# A minibinder against a Sphingobacterium nuclear transport factor 2 family protein

Our target, a nuclear transport factor 2 family protein from Sphingobacterium: MTTMNYSIAIIQAIHTFVNAADTRNTFVLAAVMHDAYQNIQDGFFEQKGIFIFSKTRYIELIETKRFGGSPRTIKIESIDERGNIAIAKVILESELLHFSSNITLVNENSEWKILYNVPSIRKKS

Our starting binder, 78 residues long: MIFDDFTTSEALEVAKKRLKAAKEAEEKGEAKIAPKAYPKKDTVYFQLLVVVKDEDGDLTAYSYMFRIKKSQLPEVLE

Backbone model:
């Protein structure tokens, strides 16, 4: 991310979303997610195809240890902020996985929340 | 990046130290910071985001999370 002055609250929401999932802090995770959240991903570990998860399902995957729990580095490549909607391109890496994500955020009541997460996930060799 | 989940007096002192260091860095123009609280009954998850320039001039962000008593939050923010 360049020296351009992005809304730090958008960066904070992205970091909270990733870190809460990585540490299985589902209270904070739910707080940063919009109630209409959808996770739309191309691939799921070794399985190919499109997987779509609601907020409830995504949190359940974290709680049951099907998803999350591994530390990931975060690189925000860009933020396209258009008023109360933002779209970020984010690269995440854990020990085993590489994520190339588009994340959509909305600002309601002076609070940025994660509405969509659209990752492309691959195993690292 | 560090995610700390403390409810002891040690967690309070770590949160105070990290926020103080982050505020000092921001005053020097070395960082931008964003504290945020997520209250849950008698506790609060206090998050501190610190954004700094890396060696290539790009922005790097660090996030810390502390679980403290809600009554302790003013002391941390002081």
């Amino acid at each position: 991310m360049t020296t351009m002055n992005y809304s730090i609250a958008i960066i904070q929401a992205i970091h909270t979303f990733v870190n809460a999932a990585d540490t299985r802090n589902t209270f904070v995770l739910a707080a940063v997610m919009h109630d209409a959240y959808q996770n739309i991903q191309d691939g799921f570990f070794e399985q190919k195809g499109i997987f779509i998860f609601s907020k409830t399902r995504y949190i359940e995957l974290i709680e049951t240890k099907r998803f999350g729990g591994s530390p990931r580095t975060i690189k925000i490549e860009s933020i396209d902020e258009r008023g109360n909607i933002a779209i970020a391109k984010v690269i995440l890496e854990s020990e085993l996985l590489h994520f190339s994500s588009n994340i959509t955020l909305v600002n309601e009541n002076s609070e940025w929340k994660i509405l969509y997460n659209v990752p492309s996930i691959r195993k690292k060799s | 990046m560090i995610f700390d989940d403390f409810t002891t007096s040690e967690a309070l002192e770590v949160a105070k130290k990290r926020l103080k260091a982050a505020k000092e860095a921001e005053e020097k123009g070395e960082a931008k910071i964003a504290p945020k609280a997520y209250p849950k009954k008698d506790t609060v998850y206090f998050q501190l985001l610190v954004v700094v320039k890396d060696e290539d001039g790009d922005l790097t962000a660090y996030s810390y999370m502390f679980r403290i008593k809600k009554s302790q939050l003013p002391e941390v923010l002081e």

The binder lays three strands against a target helix carrying I8, I11, Q12, H15 and T16, and extends to a neighbouring patch formed by target N25, F27, V28 and A31. All structures and binding changes here are computed, not measured. Each variant makes swaps in the binder's template, the best design so far.

## The central helix and its flanks

We begin with A61G, on the third strand, where alanine rests against target H15. This is predicted to weaken binding greatly, and the template stays. The variant has no reliable placement on the target. Glycine may cost both a snug methyl contact and some strand stiffness.

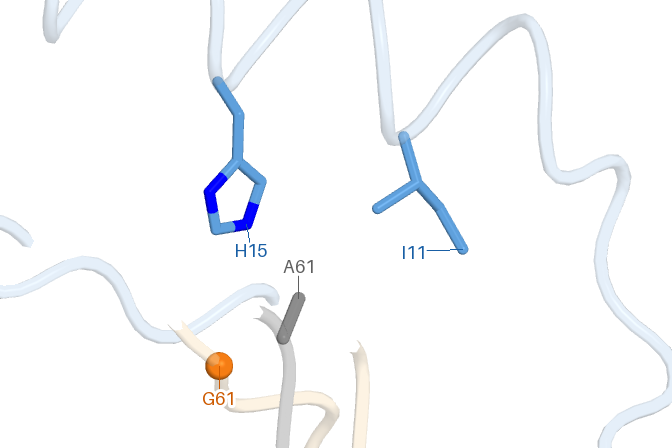
A61G near target I11 and H15, with the old side chain gray, the new one orange and target residues blue. Here and below, any dashes link polar atoms that lie close in one sampled model; only those that persist from model to model count as bonds in the text.

Next is Q47M, on the second strand. The glutamine touches target Q12 and hydrogen-bonds to T16. The swap is predicted to strengthen binding, and it enters the template. Methionine lies against target Q12 and H15, while binder S63 gains a hydrogen bond to H15. A flexible, nonpolar chain may fit this stretch of helix better than an amide.

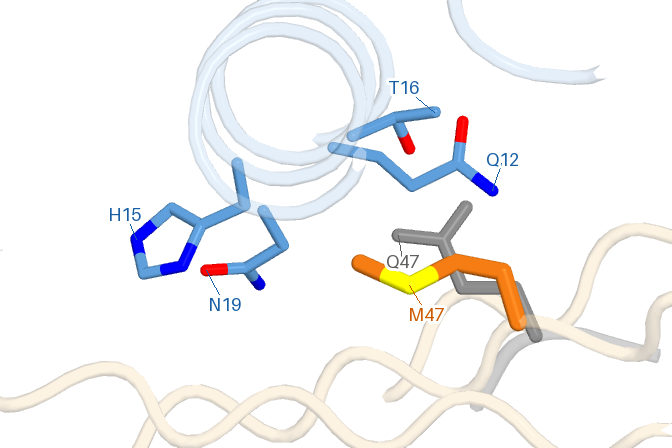
Q47M with target Q12, H15, T16 and N19.

On the first strand, K36Q/Y38T replaces a lysine that touches target Q12 and forms a salt bridge with E111, and a tyrosine that meets target T16, V28 and A31. Predicted binding weakens sharply, with no convincing bound structure. Losing the charge, the ring or both could be responsible.

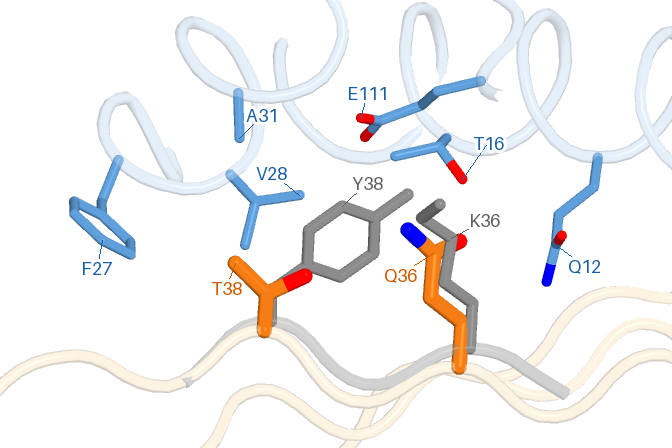
K36Q/Y38T amid target Q12, T16, V28, A31 and E111.

Now consider V51L/A61T/S63K. Binder V51 contacts target I8, while A61 and S63 sit against target H15, the serine hydrogen-bonding to it and to N19. The combination is predicted to weaken binding severely. Those contacts survive and L51 adds target M4, but binder L49 leaves target I8. Each replacement is larger, so crowding is plausible.

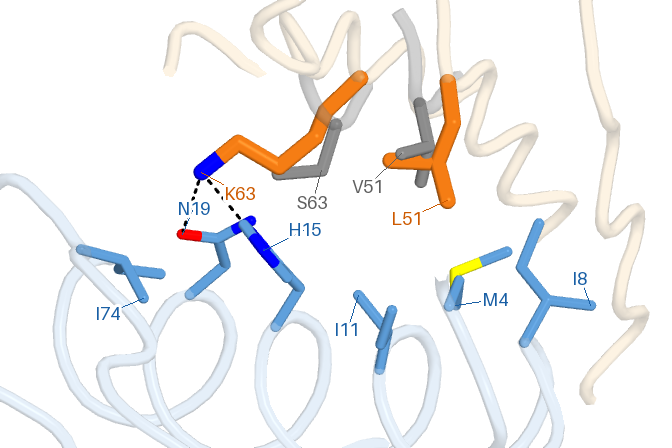
V51L and S63K with target M4, I8, H15 and N19.

K32R/L49M changes a first-strand lysine touching target M4 and a second-strand leucine nestled among target I8, I11, Q12 and H15. Binding comes out much weaker in the prediction. Methionine keeps the leucine's partners and arginine moves to target I8, while binder A34 trades its packing for a backbone hydrogen bond to target Q12. The sheet may sit differently, but we cannot separate the swaps.

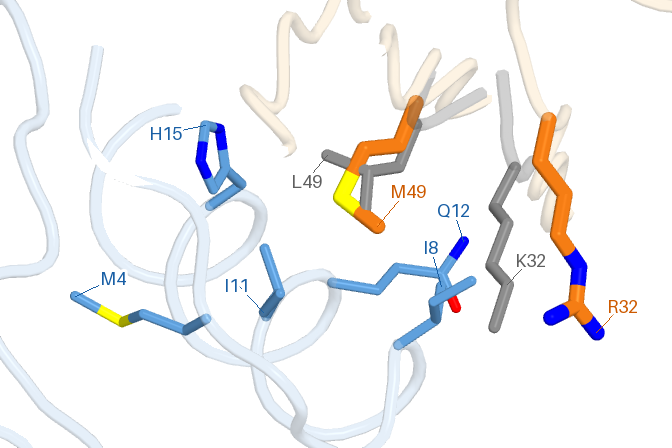
K32R/L49M beside target M4, I8, I11, Q12 and H15.

## The binder's loops and the breadth of its sheet

I2R/E30L/I33V alters two loop residues with no lasting target contact, plus I33, which grazes target I8. This variant is predicted to weaken binding. None of the new residues holds on to the target, and the contacts offer no clear explanation.

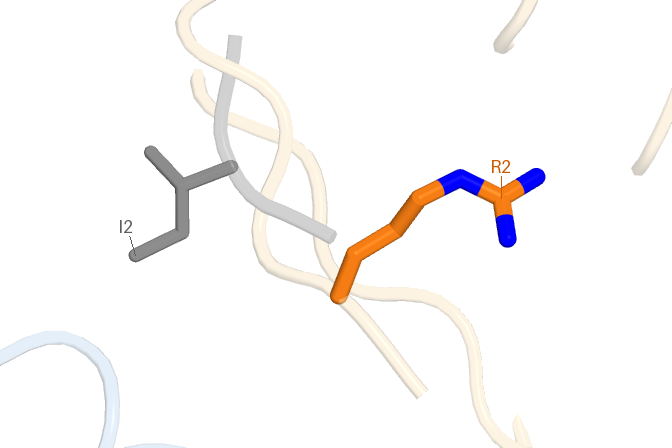
I2R, with the old binder laid onto the new pose and no target residue near enough to draw.

In P39R/K40L/L49A, the proline skims target F27, the lysine leans on that ring, and the leucine meets target I8, I11, Q12 and H15. The prediction is weaker binding. The F27 contacts persist, while binder A49 reaches only target Q12. Alanine may be too small, though removing the proline or lysine could matter as much.

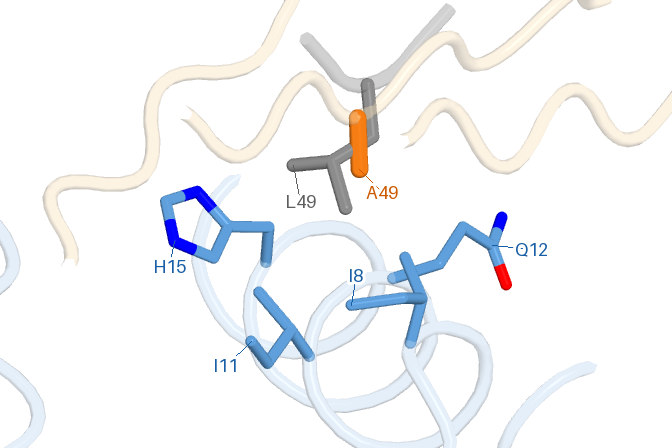
L49A facing target I8, I11, Q12 and H15.

L59I reshapes a third-strand side chain that touches target M4. It is predicted to weaken binding. Isoleucine finds no steady partner, perhaps because branching next to the backbone suits this spot poorly.

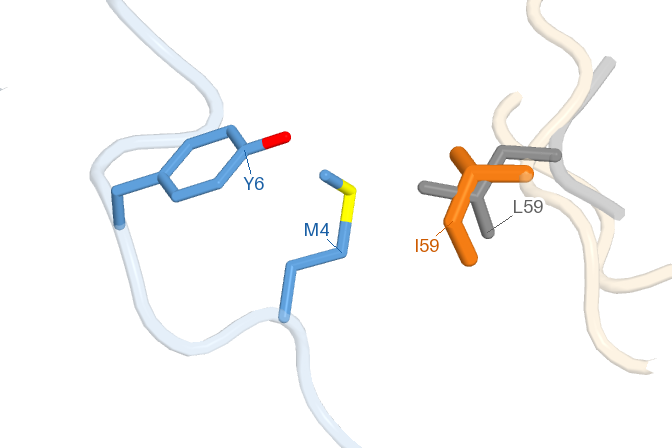
L59I near target M4 and Y6.

What about Y38S alone, at the tyrosine covering target T16, V28 and A31? Modelled binding weakens drastically, and no dependable complex emerges. With binder K36 intact, this isolates the tyrosine. Its broad ring probably spans a largely nonpolar surface that neither serine nor threonine can cover.

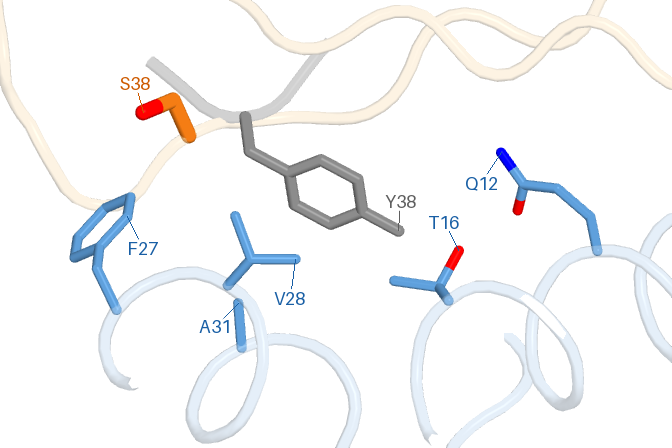
Y38S laid onto the earlier design's pose, with target T16, F27, V28 and A31.

Y45T changes the second-strand tyrosine lying against target N25, F27 and V28. We see a predicted weakening. Threonine hydrogen-bonds to N25 and still touches V28, but loses F27. The new polar contact apparently cannot replace the aromatic one.

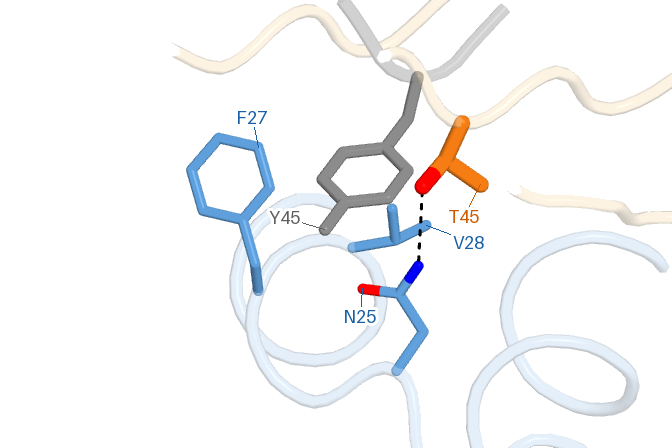
Y45T beside target N25, F27 and V28.

## The helix and the target's N-terminal loop

M47Q/K53R restores the original glutamine where methionine touches target Q12 and H15, and replaces a lysine contacting target M1. Together they are predicted to weaken binding, so the template still carries only Q47M. Glutamine regains its hydrogen bond to target T16, and arginine has no stable partner. This fits the earlier preference for methionine, although K53R may contribute.

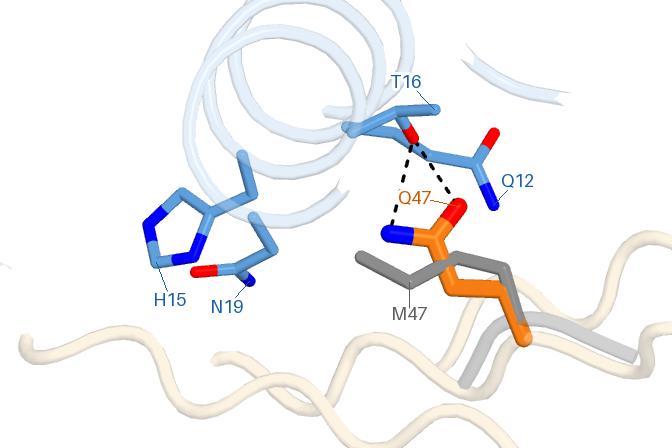
M47Q with target Q12, H15, T16 and N19.

K32R/L59E/Q72K changes two strand residues that touch target M4, and a helix glutamine with no regular target contact. Predicted binding strengthens, and this becomes the template. R32 meets target I8 and hydrogen-bonds to the backbone of Y6, E59 brushes target N5 and Y6, and K72 stays unengaged. Arginine's grip on the loop may help, but no variant isolates it, and it also appeared in the unfavorable K32R/L49M.

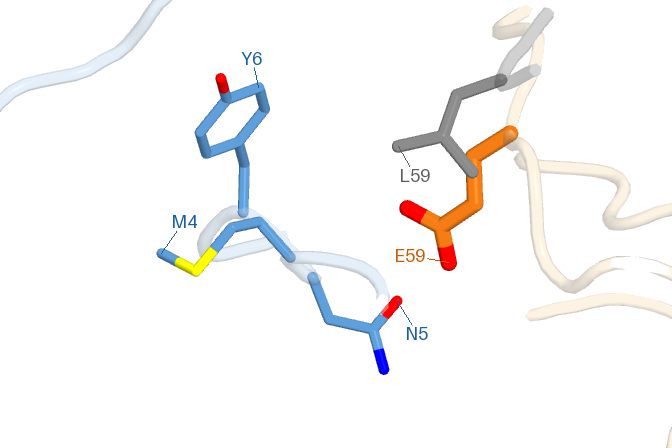
L59E near target M4, N5 and Y6.

Then comes I2R/P35Y. The loop isoleucine has no persistent partner, and the first-strand proline just reaches target Q12. The pair is predicted to strengthen binding, and both join the template. Yet R2 remains free of the target and Y35 only grazes Q12, so direct contacts do not explain the gain.

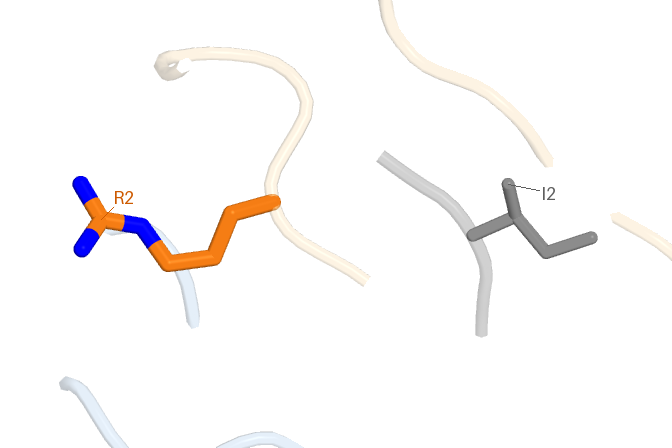
I2R, with the old binder overlaid on the new pose and no target residue within drawing range.

With R32K/A34F/M47S, we replace the arginine at target N5, Y6 and I8, an alanine against target I8, and the methionine, now resting on target T16. A large weakening is predicted. Lysine disengages, phenylalanine keeps I8, and serine hydrogen-bonds to T16. Binder L49 and V51 lose target I8, and binder A61 loses target H15. Perhaps the bulky ring lifts the sheet, though any of the swaps could contribute.

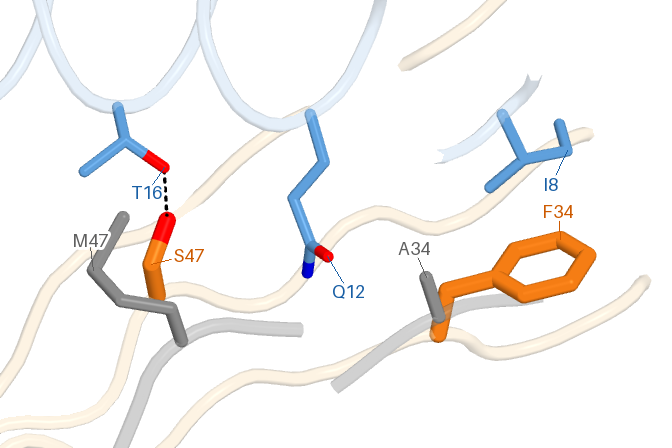
A34F and M47S with target I8, Q12 and T16.

R32I/K40D/E59M changes that same arginine, the lysine on target F27, and the glutamate skimming target N5, Y6 and I11. These swaps are predicted to weaken binding substantially. I32 keeps only target I8, D40 still meets target F27, and M59 grazes target I11. Binder A34 and L49 both slip off target I8. The lost hydrogen bond to the loop and looser packing are possible causes.

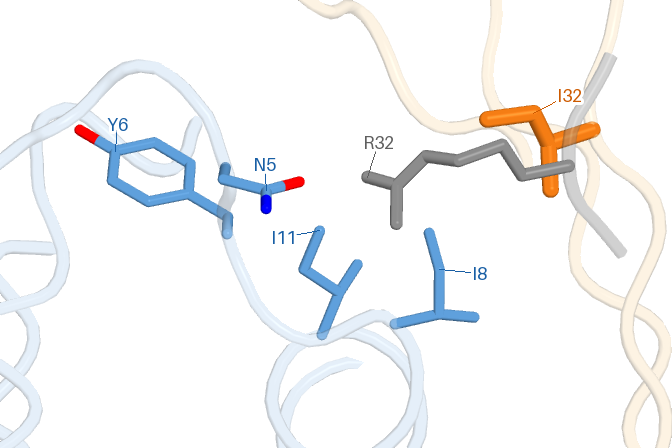
R32I beside target N5, Y6, I8 and I11.

D4A/L49V pairs a loop aspartate lacking steady contacts with the leucine among target I8, I11, Q12 and H15. Predicted binding is essentially unchanged, and we keep the template. Binder A4 stays unengaged and V49 touches only target Q12, as alanine did there. The leucine's wider reach thus seems dispensable in this setting.

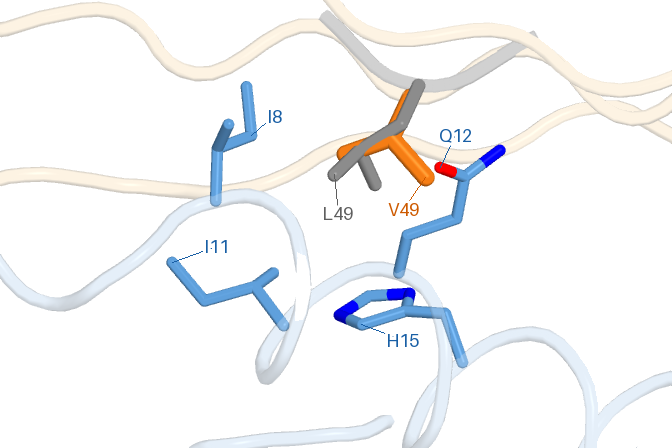
L49V facing target I8, I11, Q12 and H15.

## The whole interface

The best design carries I2R/K32R/P35Y/Q47M/L59E/Q72K. Its interface is modelled with confidence, and it is predicted to bind far more strongly than the start.

Here is its sequence: MRFDDFTTSEALEVAKKRLKAAKEAEEKGEARIAYKAYPKKDTVYFMLLVVVKDEDGDETAYSYMFRIKKSKLPEVLE

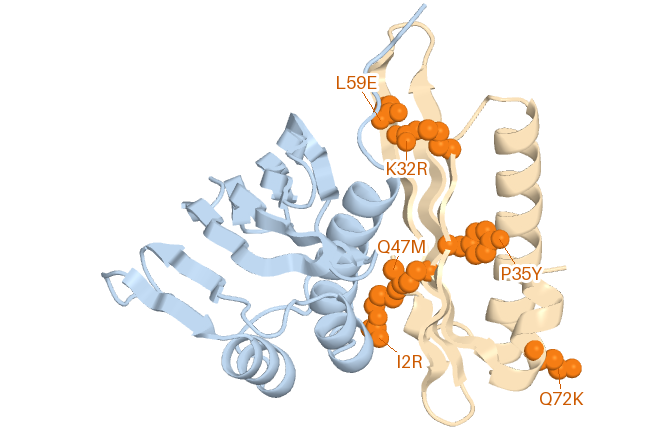
The final complex, with the target pale blue, the binder pale orange and side chains that differ from the start as orange spheres.

So what does this target want? The predictions favor aromatic rings at binder positions 38 and 45, the former over target T16, V28 and A31, the latter against target N25, F27 and V28. Along the helix, they favor methionine at binder position 47 and alanine at 61, beside target H15. Position 49 accepts leucine and apparently valine.

With less certainty, since the evidence comes from combined swaps, they favor keeping binder A34 and V51 compact against target I8, S63 hydrogen-bonded to target H15 and N19, K36 paired with target E111, and R32 reaching the backbone of target Y6.

They argue against shrinking either of those tyrosines, against glycine at 61 or isoleucine at 59, and, more tentatively, against adding bulk where the sheet already lies close to the helix.